The starting design is a 63-residue minibinder set against a DUF6314 domain-containing protein from Dictyostelium. Its structures and binding outcomes, and those of every variant, are model predictions rather than experimental findings.

Target sequence: MNYYYYTKKKKNEKYLFFRNNPTPSANQILFQSFAGKWSFNRKIVHKSVIDVSQQFTFSTIDKNNNNSNDISIVSGIASFKQLDNDEFSYQYQEEGILKQPDNTTFNISQRYIYRLKDDIISVYFDEKPERLFQTLDFNNSSLAKGHHLCGNDTYDAIYQLISPKEFNLIYSVLGPKKNYKITTTFLKIDDII

Starting binder: MRLTVDARDLSPEERERVRRAVEALARGGARASVIRSMLRVLLASPSPALTVSPVGSRLRRRR

Predicted structure:
Amino acid sequence: MNYYYYTKKKKNEKYLFFRNNPTPSANQILFQSFAGKWSFNRKIVHKSVIDVSQQFTFSTIDKNNNNSNDISIVSGIASFKQLDNDEFSYQYQEEGILKQPDNTTFNISQRYIYRLKDDIISVYFDEKPERLFQTLDFNNSSLAKGHHLCGNDTYDAIYQLISPKEFNLIYSVLGPKKNYKITTTFLKIDDII
Amino acid sequence: MRLTVDARDLSPEERERVRRAVEALARGGARASVIRSMLRVLLASPSPALTVSPVGSRLRRRR
């Protein structure tokens, strides 16, 4: 099994190492770059008038007749922590503070499982047994797409690698009563302290 | 407090998440407007592990 290492140099210089080191794929590079802790900032845009709340009877009298969008902001810390001494599996964990337009604030947390298998990165709901949420398609680029269908609702993700220390995750959530755009920016936290 | 929630277009997993979240917040004394705000966020995410709770309401707000 032969692997390649690339130096930081951007000129025509190439390093070819033929030994037991595997050649990293784009998906392997992305997966390894996730490891550790990240600060995140998220913007949740509710593109349709409170239709989700109108499905909940107690909100049918909502005074949103002349509103179009609501924006919620989340900030916090996320981590990708190796699972079971397996370098190809992470538990994703995030914790943050959500602020709604009406100044209501919430503590928020969630978890996922990320796995690399057969050069495919997949995201699972963190439950027992785990259940597939999305398969990420990088197609040899710094951009990956994911898709999930839940009933009549679709969850479409775009991962954008900006640098080894910064990436964006953009969700488009569409359904009969849902219309959200959720943009999260992740910035790597240095562990030097 | 009496709350009715229309769950007709929700998946079974979403219905359970909504039920648990509403019950926890109602038990903690949350008003309907707070519960509505929480549900908007809860339903924007597909994660069954998502938890949402009011900030500071778990503290000594009334002892």

The binder's second helix lies across target Leu98, Phe106 and Tyr180, with its Arg40 forming a salt bridge to target Asp70. The following loop sets Pro46 among target Phe125, Phe133 and Tyr155, then leads into a strand that pairs with target Asn107 and Ser109. Near the binder's N-terminus, Asp9 and Glu14 meet target Lys177 and Lys178. This design is the current lead at the outset.

The first variant puts valine in place of Thr4 and glycine in place of Leu10, a pair predicted to be harmless. Thr4 rests on target Thr57 and makes a backbone hydrogen bond to target Phe58, whereas the valine has no lasting contact; position 10 has none either way. Binder Asp9 also loses its salt bridge, so these N-terminal contacts appear dispensable. Neither edit is kept.

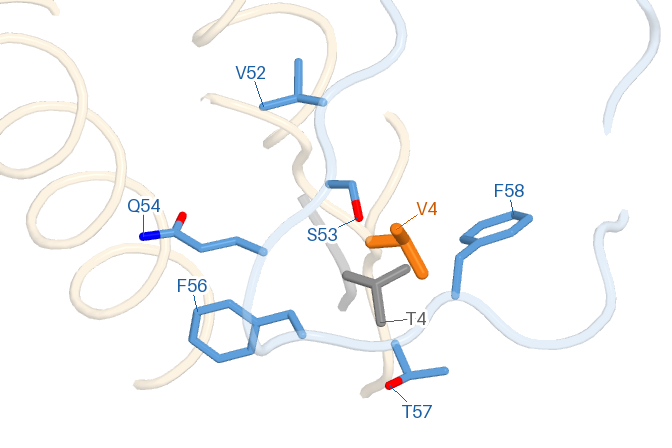
Valine in place of Thr4 near target Phe56, Thr57 and Phe58, with the old binder laid onto the new pose; the old side chain is gray, the new one orange and the target blue. Each close-up shows one of several predicted models, with close polar atoms joined by dashes; the text goes by what most predictions agree on, which may be fewer bonds.

With tryptophan in place of Arg36 and isoleucine in place of Pro54, predicted affinity decreases. The tryptophan adds target Phe56 to arginine's contact with target Phe58, and the isoleucine settles on target Phe106, which proline only grazes. Binder Leu50 leaves target Ile108, but the contacts do not clearly explain the decline. Both edits are dropped.

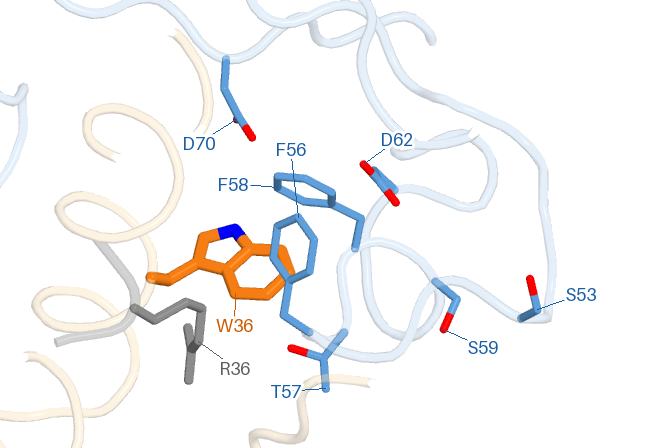
Tryptophan in place of Arg36, beside target Phe56 and Phe58.

Histidine in place of Asp6, isoleucine in place of Ser47 and glutamine in place of Ser53 are together predicted to be severely damaging. Originally, Asp6 touches target Gln55 and Phe56, Ser47 sits against target Gln110 and Tyr112, and Ser53 pairs with target Asn107. The variant cannot be placed reliably on the target, so there are no new contacts to interpret, and it is discarded.

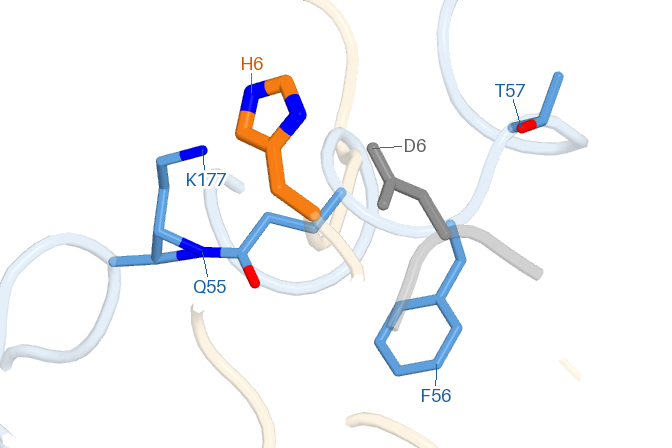
Histidine in place of Asp6, with the variant laid onto the earlier pose near target Gln55, Phe56 and Lys177.

Aspartate in place of Glu14 outperforms the current lead in silico. Both acids form a salt bridge with target Lys178 while lying near the like charge of target Asp153. Elsewhere, binder Leu43 now packs against that lysine, and binder Val52 replaces Leu50 against target Ile108. Being one methylene shorter, aspartate may let the binder settle more comfortably without giving up the charge pair. This variant becomes the current lead.

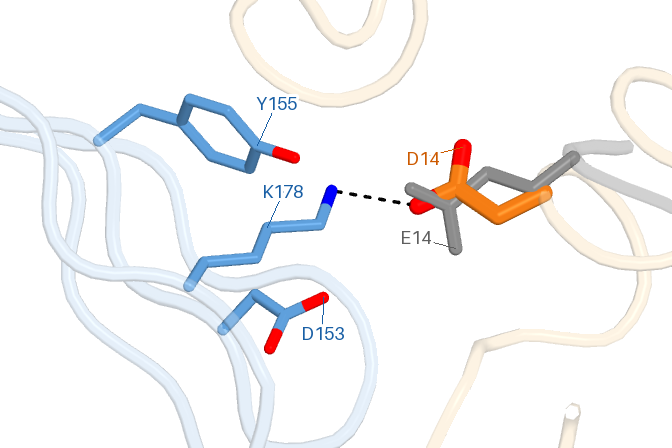
Aspartate in place of Glu14, with target Asp153, Tyr155 and Lys178.

Next comes threonine in place of each of Ser53, Val55 and Arg58, and predicted affinity increases. Position 53 keeps its backbone pairing with target Asn107. Thr55 gives up valine's packing on target Ile97 and Asn107 but adds a hydrogen bond to target Thr105. Where Arg58 has no regular partner, Thr58 packs on target Thr104 and also hydrogen-bonds to Thr105. Short hydroxyl-bearing side chains plausibly suit this polar strand, though no single edit can be credited. All three join the current lead.

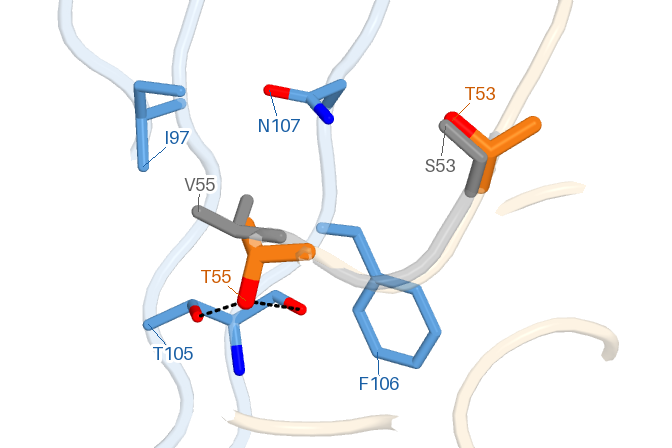
Threonine in place of Val55 and Ser53, along target Thr105, Phe106 and Asn107.

Glutamate in place of Leu10, methionine in place of Ser11 and valine in place of Met38 are predicted to be tolerated. Position 10 loses a glancing contact with target Lys178, and position 11 shifts from target Cys150 to Gly151. Valine still reaches target Phe106, suggesting that methionine's length is unnecessary. The current lead stays.

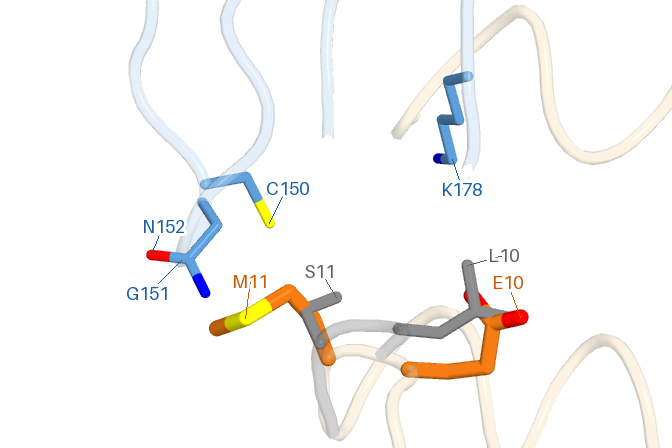
Methionine in place of Ser11 and glutamate in place of Leu10, near target Cys150, Gly151 and Lys178.

Serine in place of Arg8 leaves predicted affinity essentially unchanged. Arginine merely brushes target Lys177, while serine hydrogen-bonds to it and binder Pro48 loses contact with target Glu127. The new bonds may be worth little because water competes for the lysine. The edit is not kept.

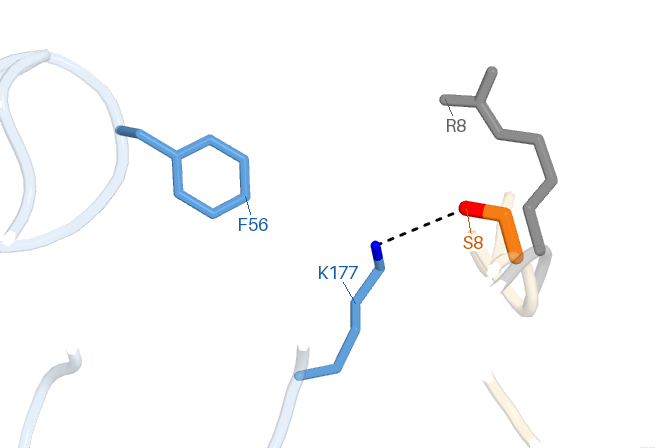
Serine in place of Arg8, with target Phe56 and Lys177.

A variant with tryptophan in place of Ser11 and phenylalanine in place of Met38 underperforms by a wide margin in silico. Tryptophan extends serine's contact with target Cys150 to Gly151, phenylalanine stays on target Phe106, and binder Asp9 leaves target Pro176. Since methionine and valine are tolerated at these respective positions, a rigid ring may be too bulky at one or both. Both edits are dropped.

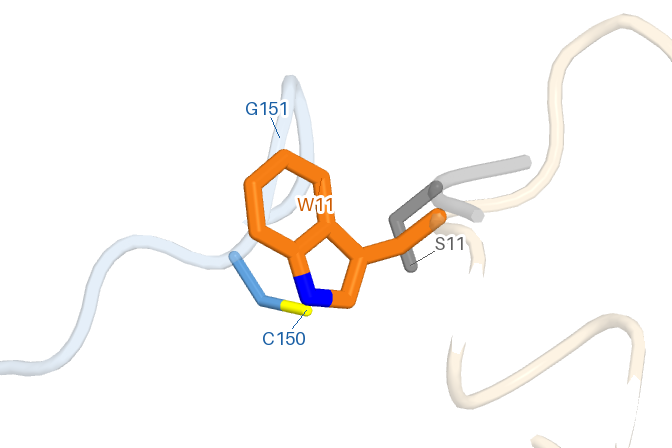
Tryptophan in place of Ser11, against target Cys150 and Gly151.

Valine in place of Ala7, glycine in place of Ala44 and alanine in place of Leu50 are predicted to be harmless. Position 7 loses its faint touch on target Lys177, positions 44 and 50 loosen from target Tyr180 and Gln110 respectively, and Arg40 loses its salt bridge to target Asp70. None of these contacts seems essential, but with no gain the current lead stands.

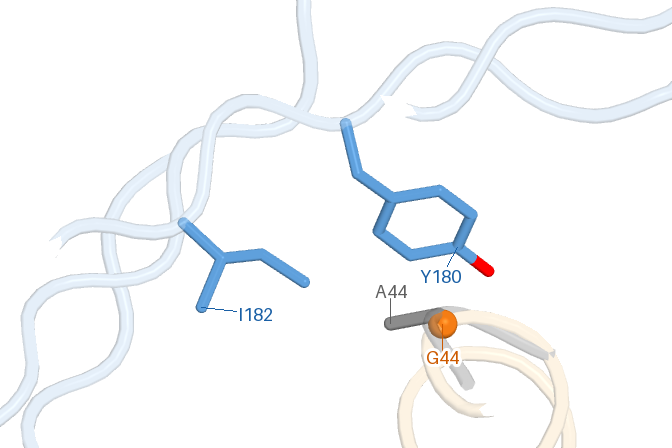
Glycine in place of Ala44, near target Tyr180 and Ile182.

Pairing valine in place of Thr4 with phenylalanine in place of Arg36 makes no real difference to predicted affinity. In the current lead, neither original residue holds a steady contact. Valine now skims target Gln55 and Thr57, and phenylalanine packs on target Phe56, a patch that apparently offers little reward. Neither edit is retained.

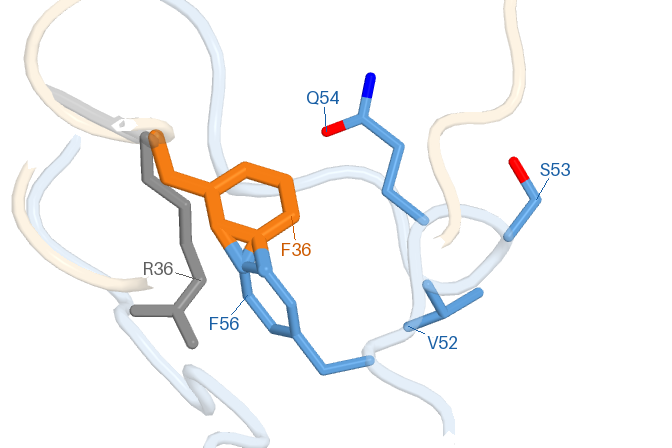
Phenylalanine in place of Arg36, near target Gln54 and Phe56.

Glutamine in place of both Ser47 and Thr51, with tryptophan in place of Pro54, is predicted to be very harmful. Position 51 still pairs with target Ser109, and position 54 still meets target Phe106. Gln47, however, keeps only target Tyr112, losing serine's packing on target Gln110 and its hydrogen bond to the backbone of target Arg111. Binder Ser45 also loses its bond to target Tyr112. The loop may need a small residue at 47, although losing proline's rigidity could contribute too. The variant is discarded.

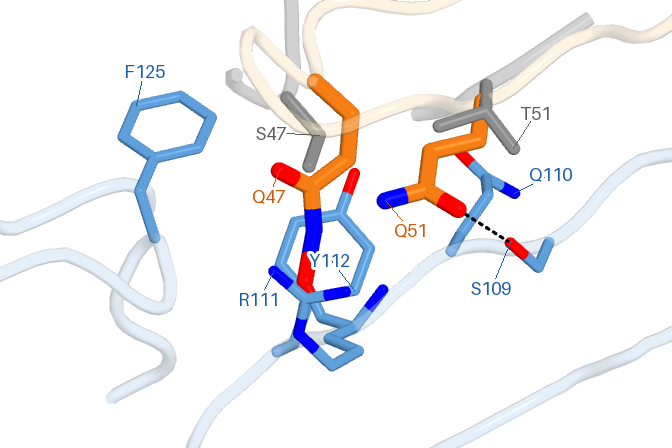
Glutamine in place of Ser47 and Thr51, along target Ser109 to Tyr112.

Predicted affinity decreases sharply with arginine in place of Leu43 and valine in place of Ala49. Arginine keeps leucine's contacts with target Lys178 and adds a hydrogen bond to the backbone of target Lys177, but brings positive charge to both lysines. Valine packs on target Arg111 as alanine does, while binder Ser45 again loses its bond to target Tyr112. Charge repulsion or a disturbed loop could be responsible, and neither edit is kept.

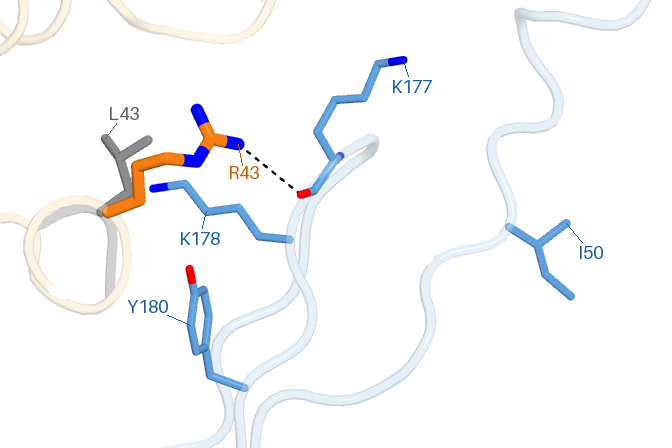
Arginine in place of Leu43, beside target Lys177, Lys178 and Tyr180.

Alanine in place of Val34 with histidine in place of Arg40 underperforms markedly in silico. Position 34 stays on target Phe106. Histidine preserves hydrogen bonds to target His46 and Tyr180 but loses both the packing and the salt bridge with target Asp70, and binder Ser37 leaves target Phe106. An earlier variant lost that bridge without predicted cost, so arginine's reach or valine's bulk may matter more than the charge pair alone. The current lead is unchanged.

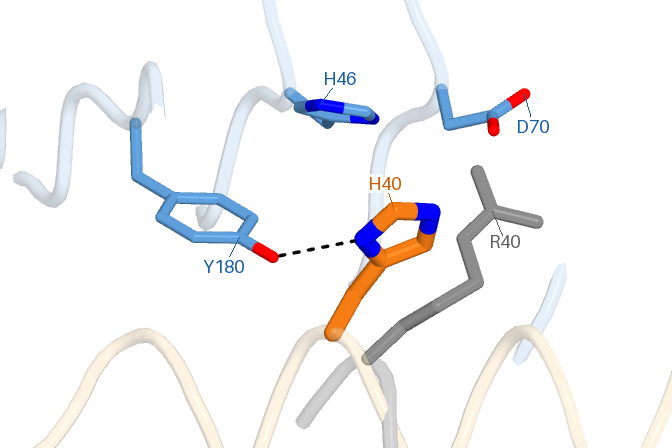
Histidine in place of Arg40, with target His46, Asp70 and Tyr180.

Isoleucine in place of both Arg36 and Val52 is predicted to be tolerated. Position 36 remains out of contact, while Ile52 adds target Ile108 to valine's packing on target Phe106. The site seems to have room for the extra carbon without needing it. These edits are not carried forward.

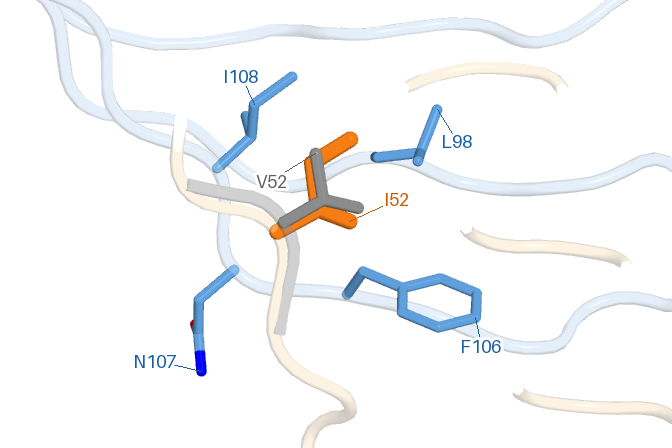
Isoleucine in place of Val52, near target Leu98, Phe106 and Ile108.

Alanine in place of Met38 with isoleucine in place of Val41 is predicted to be advantageous. Alanine still touches target Phe106, and isoleucine extends valine's contact with target Leu98 to that ring as well. The residues lie about one helical turn apart, so shrinking one and enlarging the other may fit the hydrophobic patch better, though their effects cannot be separated. Both are kept.

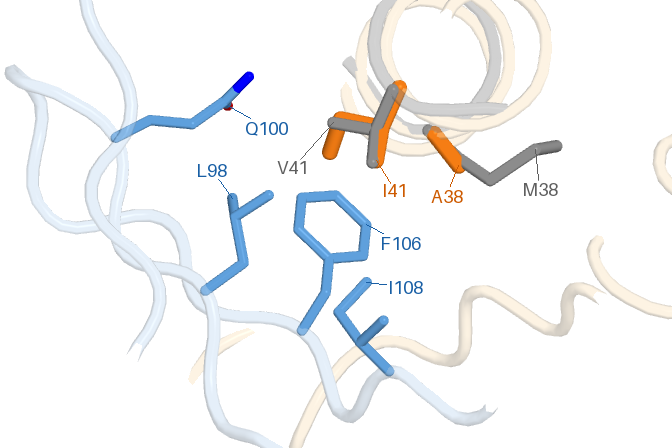
Isoleucine in place of Val41 and alanine in place of Met38, around target Leu98 and Phe106.

This last variant is the best overall and far outperforms the starting design in silico, with a confidently modelled interface. It carries Asp14, Ala38, Ile41, Thr53, Thr55 and Thr58.

Final binder: MRLTVDARDLSPEDRERVRRAVEALARGGARASVIRSALRILLASPSPALTVTPTGSTLRRRR

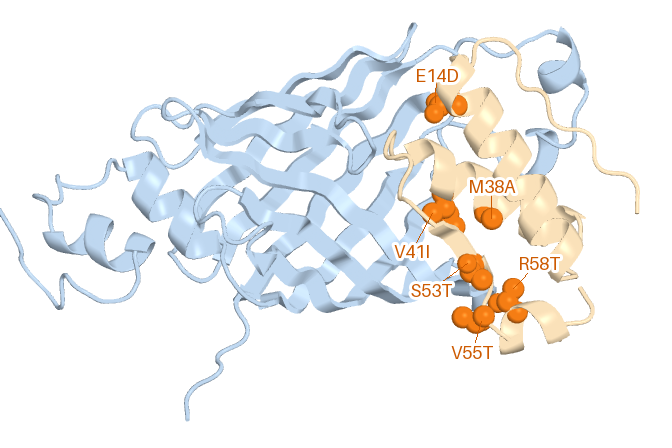
The final complex, with the target pale blue, the binder pale orange and side chains that differ from the start as orange spheres.

The predictions favor a binder that surrounds target Phe106 and Leu98 with compact hydrophobic side chains: Val34, Ala38, Ile41, Val52 and Pro54. They favor backbone pairing through binder positions 51, 53 and 55, with threonines at 55 and 58 bonding to target Thr105. They also favor a short acid at 14 facing target Lys178, Arg40 reaching target His46 and Asp70, and a loop of small residues that holds Pro46 among the target's aromatic rings.

Binder positions 4, 7, 8, 10 and 36 look forgiving, and added contact with target Phe56 brings no predicted gain. The changes to avoid, each seen only alongside other edits, are large rings at 11, 38 or 54, bigger side chains at 47 or 49, positive charge at 43, and shortening of Val34 or Arg40.